A methionine on an exposed helix, with charged residues to either side, marks the site that this nanobody is modelled to cover. The target is an archaeal winged helix-turn-helix transcriptional regulator.

Target sequence: MSGKMLSGTLKELELIERHLMMLKAIKANQPVGIIRLSELTGIPQHKVRYSLRLLERDGLIMATQDGAKITDRYGDFTRELAESLDKAISVAEGIRDRASKE

Starting nanobody: QVQLVESGGGLVQAGGSLRLSCAASGFTSSILGTAWFRRAPGKEREFVAAIFWLSGGTFYTDSVKGRFTISRDHAKNTVSLQMNSLRPEDTAVYYCATDSYNPPYDYWGQGTRVTVSA

This is the structural model for those sequences.
């Protein structure tokens, strides 16, 4: 079974998992910095830094003098992510079913 | 209620191998990742390796990279840690931990003892 055809897609899903782990850790420990987040999660510091940049760009966290904090967009984000994933699952199921007929 | 049970610990000579296993029960679909931590005598618990349950993405502390491999088995609901080229400094009680509602890891097993002799 080759995952190479979908390797980019699977990598993006892994990134979402890392973002979720990061958001959960920040919510529980805020304000919190890169080194502490890396210690808490086991995720290497460079990947923590990358995730935080993306999360800040999307408005889910904010940088403060004392570290990262969750914004009030967090609740909307979790609902919106679930809705988006439901749509992606429906599309993926359709593709799988079409492929099995070929 | 989540329950984690570690197994596979024991006594091994330096350079040897062991495979630890973490069996999970009572898990919900909210589990994001599973990790191994270890505590050496007189020291604080430290992170060893983790795996995201769905994607299989892995992370390792530097001192075990290339020697340890974490993996998961969806059918058996288990996470394993293959430990090769063991060193005396790997001696510790190894704990399996998983996230659930309170991050980053809020459910812990009882631990399995690993002793690496010179």
């Amino acid at each position: 079974m080759s995952g190479k055809m979908l390797s980019g897609t699977l990598k993006e899903l892994e990134l979402i998992e890392r973002h979720l782990m990061m958001l959960k850790a920040i919510k529980a420990n805020q304000p919190v910095g890169i080194i502490r987040l890396s210690e808490l999660t086991g995720i290497p510091q460079h990947k923590v830094r990358y995730s935080l940049r993306l999360l800040e760009r999307d408005g889910l966290i904010m940088a403060t003098q004392d570290g990262a904090k969750i914004t009030d967009r967090y609740g909307d984000f979790t609902r919106e992510l679930a809705e988006s994933l439901d749509k992606a699952i429906s599309v993926a199921e359709g593709i799988r079913d079409r492929a099995s007929k070929e | 209620q989540v329950q984690l049970v570690e197994s596979g610990g024991g006594l091994v000579q330096a350079g040897g191998s062991l495979r630890l296993s973490c069996a999970a029960s009572g898990f919900t679909s909210s589990i994001l990742g599973t990790a191994w931590f270890r505590r050496a005598p007189g020291k604080e618990r430290e992170f060893v390796a983790a795996i995201f349950w769905l994607s299989g993405g892995t992370f390792y502390t530097d001192s075990v990279k290339g020697r340890f491999t974490i993996s998961r088995d969806h059918a058996k609901n288990t996470v394993s840690l293959q430990m090769n080229s063991l060193r005396p400094e790997d001696t510790a009680v190894y704990y399996c931990a998983t996230d659930s509602y309170n991050p980053p890891y809020d459910y812990w097993g009882q631990g399995t003892r690993v002793t690496v002799s010179a």

The methionine is target M21, flanked by E14, E17, R18 and K24. Nearby, target L40 and T41 end another helix and lead into a loop at G42 and I43. Structures and outcomes here are computed, not measured, with each substitution's effect inferred from how a model rates the predicted interface. Every step starts from the incumbent, the best design so far, and is compared with it.

The first step is S100Y in CDR3, where the serine makes a backbone hydrogen bond to target K24. It is predicted to be neutral, so the start remains the incumbent. The tyrosine finds no lasting contact, which suggests that this position contributes little.

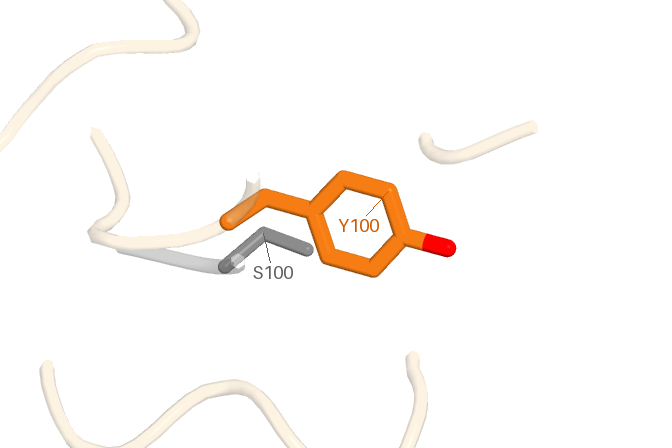
S100Y, with the old side chain gray and the new one orange; target residues, blue in close-ups, are too distant to be drawn here. Dashes in these pictures mark polar contacts in a single prediction; the text goes by what most predictions agree on, which may be fewer bonds.

S55Y/P103G changes a CDR2 serine that touches target E14 and hydrogen-bonds to E17, along with a CDR3 proline lying against target K24, A25 and A28. The pair is computed to be unfavorable, and the model cannot place the variant reliably. Tyrosine may crowd the site or glycine may loosen the loop.

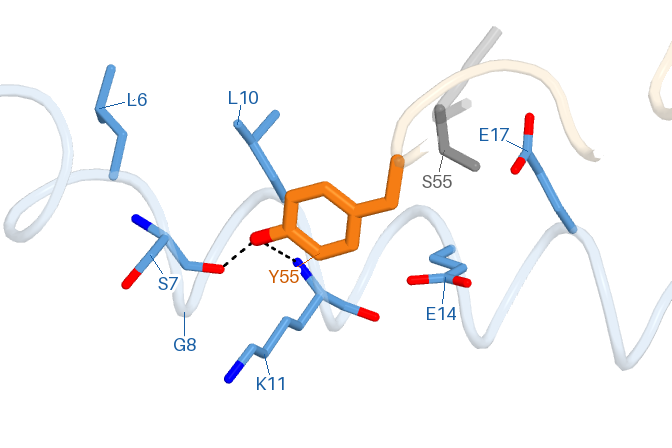
S55Y among target L10, K11, E14 and E17.

L32Y/F59R/Y105R alters every CDR. Binder L32 rests on target E17, L20 and M21, binder F59 on target I43 and P44, and binder Y105 on target T41, with a hydrogen bond to its backbone. By the model, this variant is far less likely to bind. No dependable pose emerges; charges at positions used for packing are one possible cause.

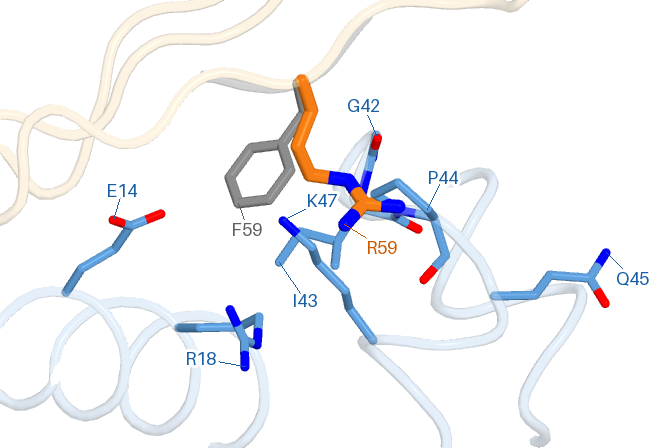
F59R laid onto the incumbent's pose, near target R18, I43, P44 and K47.

S30G/Y105L combines a substitution at a CDR1 serine that grazes target K24 with one at the tyrosine on target T41. The prediction is strongly deleterious, with no clear docking. Leucine may be a poor stand-in for a flat ring, though added flexibility in CDR1 could also contribute.

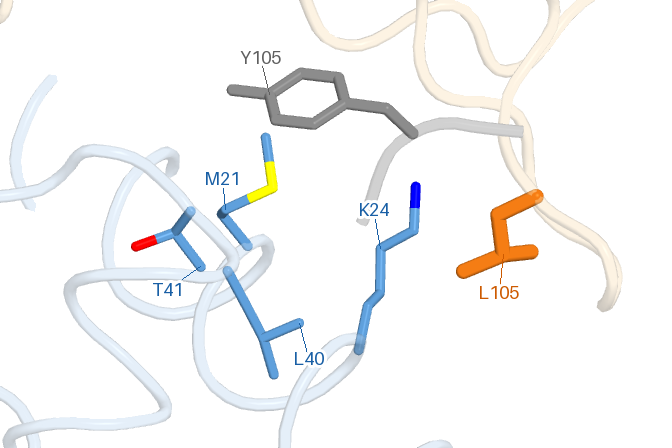
Y105L laid onto the incumbent's pose, with target M21, K24, L40 and T41.

S55R replaces only the serine beside target E14 and E17. It is predicted to be severely damaging, and the binding mode becomes uncertain. A positive charge might seem to suit the glutamates, but arginine is probably too long for a position this close to the helix.

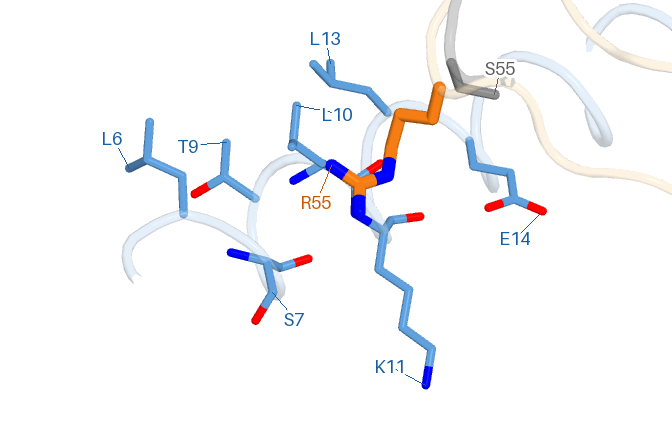
S55R laid onto the incumbent's pose, near target L10, K11, L13 and E14.

In G57N/P104A, the CDR2 glycine lightly touches target E14, while the CDR3 proline sits against target L40 and T41. Together the substitutions are computed to be highly unfavorable, leaving no reliable complex. Glycine and proline both have unusual backbone preferences, so either loop may lose its shape.

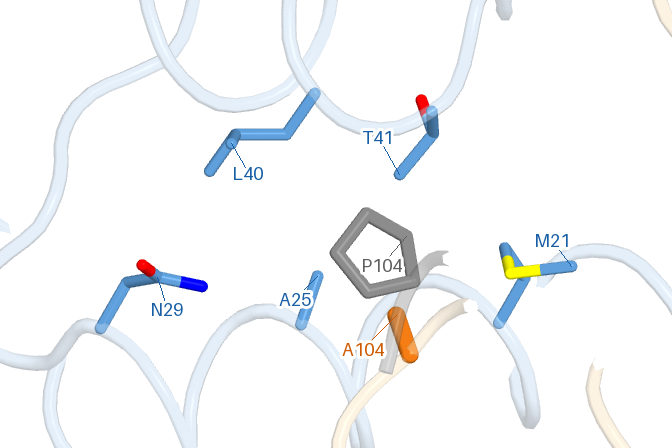
P104A with target M21, A25, L40 and T41.

W53Y exchanges aromatics at a CDR2 position that only brushes target E17. Binding becomes much less likely, by the model, which settles on no pose. So slight a contact does not explain the result; the tryptophan may support the nanobody's own loops.

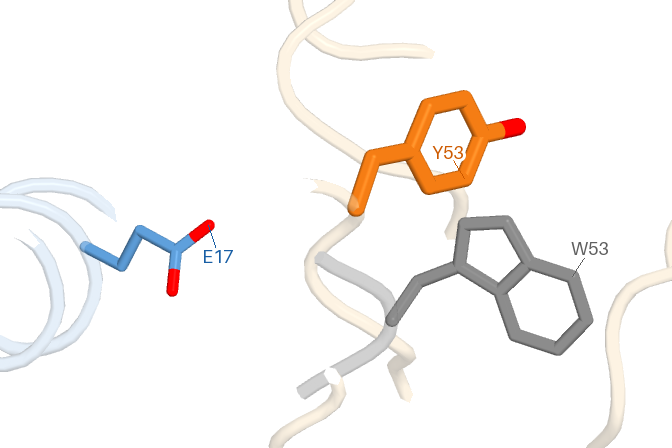
W53Y beside target E17.

G33V adds a side chain to a CDR1 glycine that is just within reach of target M21. It is predicted to be beneficial, and the variant becomes the incumbent. Valine packs against the methionine, and binder F59 gains contacts with target M21 and G42. A small hydrophobic group probably fills a gap beside the nonpolar methionine side chain.

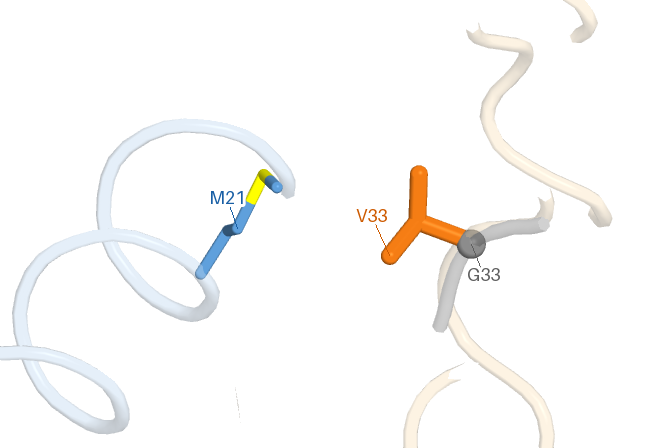
G33V beside target M21.

G57N/F59L changes the glycine near target E14 and the phenylalanine that now spans target M21, G42 and I43. The model finds the pair strongly deleterious and gives no trustworthy placement. Leucine may cover less of this surface, but G57N also features in an earlier unfavorable pair and could be responsible.

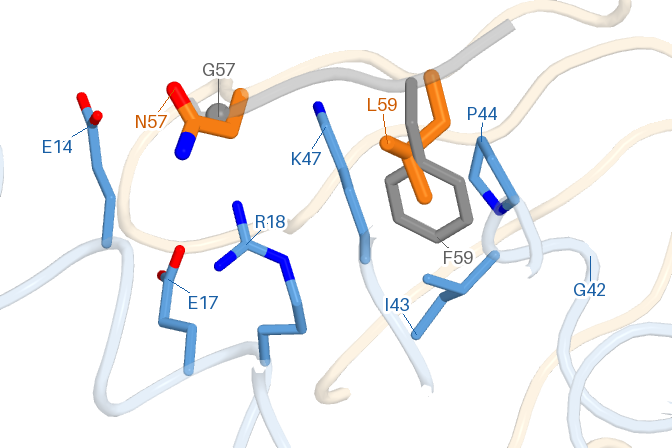
G57N/F59L with target E14, R18, G42 and I43.

L32I/F59Y/Y105M involves the leucine on target E17, L20 and M21, the phenylalanine over the target loop, and the tyrosine that now touches target M21 as well as T41. The combination is computed to be very damaging, and its pose is unresolved. All the old residues meet the methionine, so their shape may matter as much as their hydrophobicity.

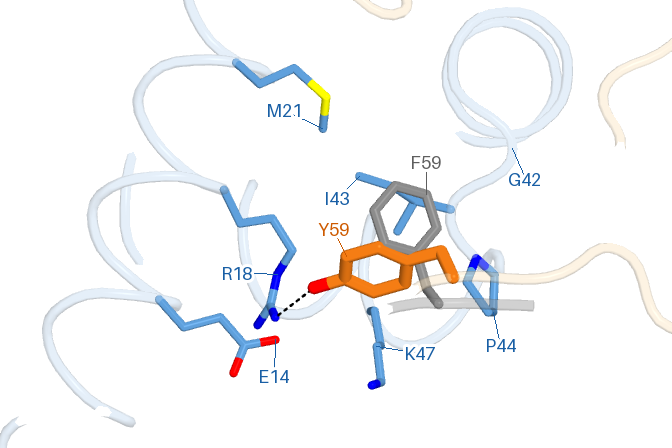
F59Y with target R18, M21, G42 and I43.

Y101P replaces a CDR3 tyrosine that has no consistent contact with the target. This variant is far less likely to bind, by the model, and cannot be docked with confidence. Contacts offer no explanation, but proline may restrict the backbone in a way that this version of the loop cannot accommodate.

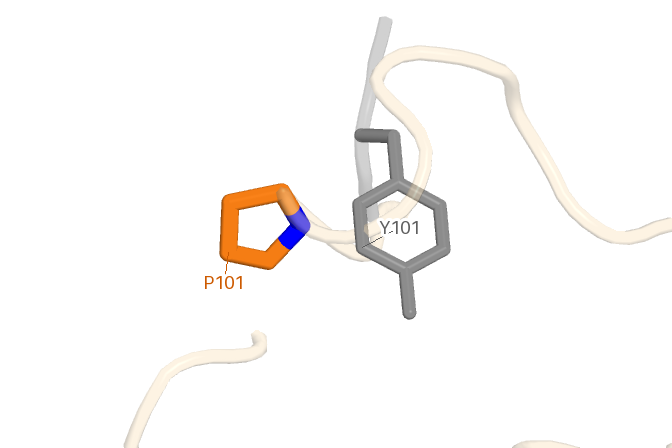
Y101P laid onto the incumbent's pose, with no target residue near enough to draw.

Y105D puts an acid in place of the ring that lies on target M21 and T41 and hydrogen-bonds to the latter's backbone. The predicted effect is sharply unfavorable, with no convincing pose. A short, charged side chain presumably cannot supply the same packing and is costly to bury.

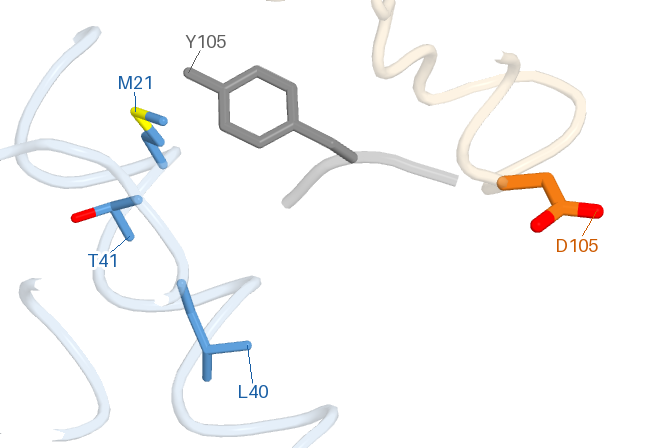
Y105D laid onto the incumbent's pose, with target M21, L40 and T41.

F52V/F59L makes the CDR2 phenylalanines aliphatic; the first lies across target E17, R18 and M21, the second across target M21, G42 and I43. The step is predicted to be highly deleterious. The complex is poorly defined, perhaps because smaller side chains leave gaps around the methionine, though their separate effects are unknown.

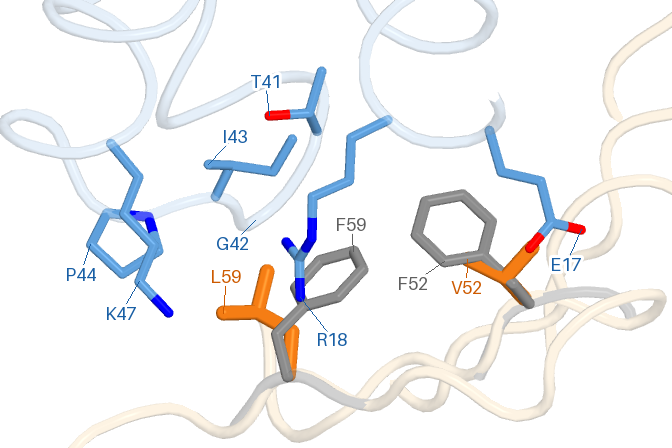
F52V/F59L laid onto the incumbent's pose, with target E17, R18, G42 and I43.

S55T/P103A/Y105F changes the serine at target E14 and E17, the proline on target K24, and the tyrosine on target M21 and T41. The set is predicted to be advantageous and joins G33V in the incumbent. Threonine keeps a hydrogen bond to target E17 and packs against L13, E14 and E17, while alanine only skims target K24. Phenylalanine retains the ring contacts without the hydrogen bond. Binder P104 moves from target L40 and T41 to M21, and binder S100 regains its backbone bond to target K24. The extra methyl group or a resettled CDR3 could account for the gain.

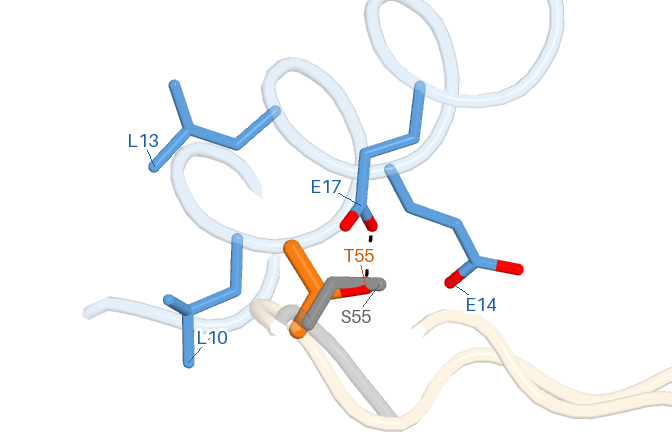
S55T with target L10, L13, E14 and E17.

Y101P/F105Y replaces a tyrosine now brushing target K24 and K27, and the phenylalanine on target M21 and T41. The model rates this variant more likely to bind, and both substitutions are carried forward. Binder Y105 recovers the hydrogen bond to the target T41 backbone and also reaches L40, while the proline just touches target K24. Y101P alone is strongly unfavorable in the earlier background, so the restored hydroxyl may outweigh a cost, or the loop may accept this proline once binder P103 is alanine.

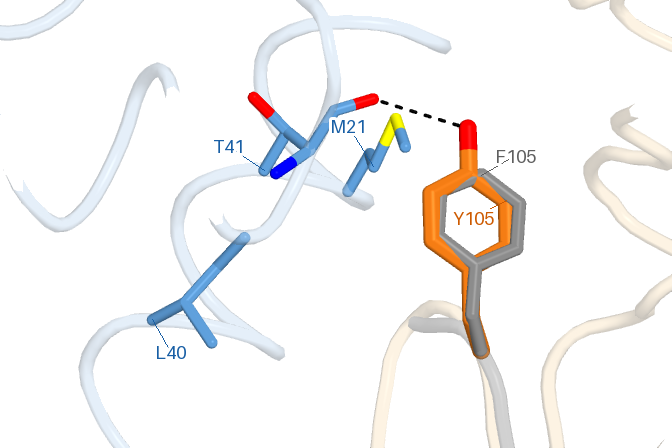
F105Y with target M21, L40 and T41.

T55S/P101Y/Y105E alters the threonine on target L13, E14 and E17, the proline near target K24, and the tyrosine on target M21, L40 and T41. It is computed to be severely damaging, without a credible pose, and the incumbent stands. Glutamate is the likeliest cause by analogy with Y105D, although the reversions may contribute.

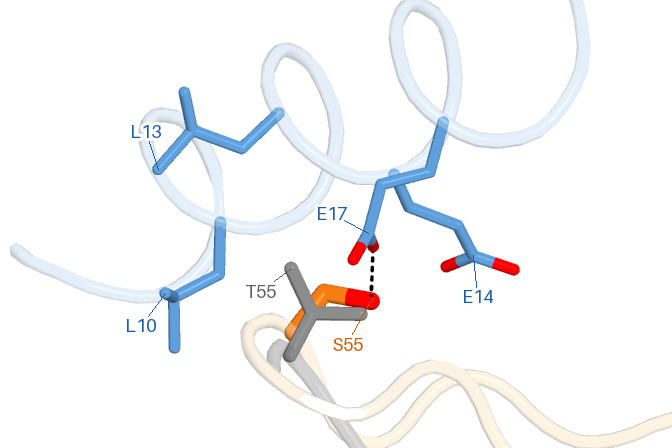
T55S with target L10, L13, E14 and E17.

The best design of the series is G33V/S55T/Y101P/P103A. By the model it is far more likely to bind than the start, and its interface is predicted with moderate confidence.

Final nanobody: QVQLVESGGGLVQAGGSLRLSCAASGFTSSILVTAWFRRAPGKEREFVAAIFWLTGGTFYTDSVKGRFTISRDHAKNTVSLQMNSLRPEDTAVYYCATDSPNAPYDYWGQGTRVTVSA

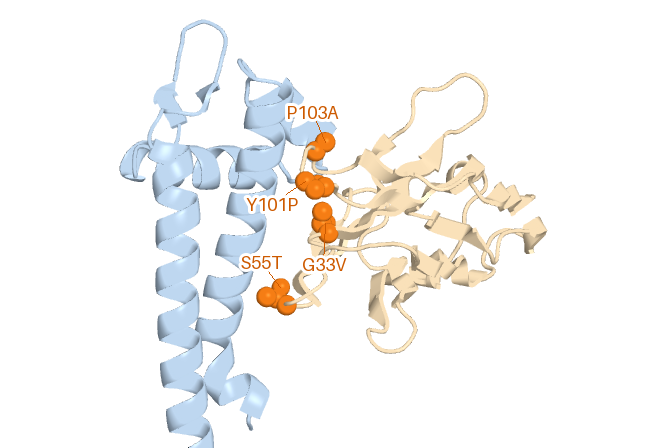
The final complex, with the target pale blue, the binder pale orange and side chains that differ from the start as orange spheres.

The predictions favor a close hydrophobic enclosure of target M21, built from binder L32, V33 and P104 and the rings of F52, F59 and Y105. Valine at binder position 33 is the only gain isolated by a single substitution. Position 105 does best with an aromatic ring: phenylalanine appears acceptable, and tyrosine adds a hydrogen bond to the target T41 backbone. Framework residue F47 extends the packing to target G42.

Polar contacts flank this core. Binder position 55 suits a small hydroxyl-bearing side chain that can bond to target E17, which also takes a backbone hydrogen bond from binder L54. Target K24 meets binder D99 in a salt bridge, untested by substitution, and binder S100 in a backbone hydrogen bond.

The predictions argue against long or bulky residues at binder position 55, charged or aliphatic ones at 105, and tyrosine in place of W53. Variants that replace binder L32, F52, G57, F59 or P104 also fare badly, although these positions are changed only in combinations. Proline at binder position 101 is favored only in the design that also carries T55 and A103, so it is best judged together with its surroundings.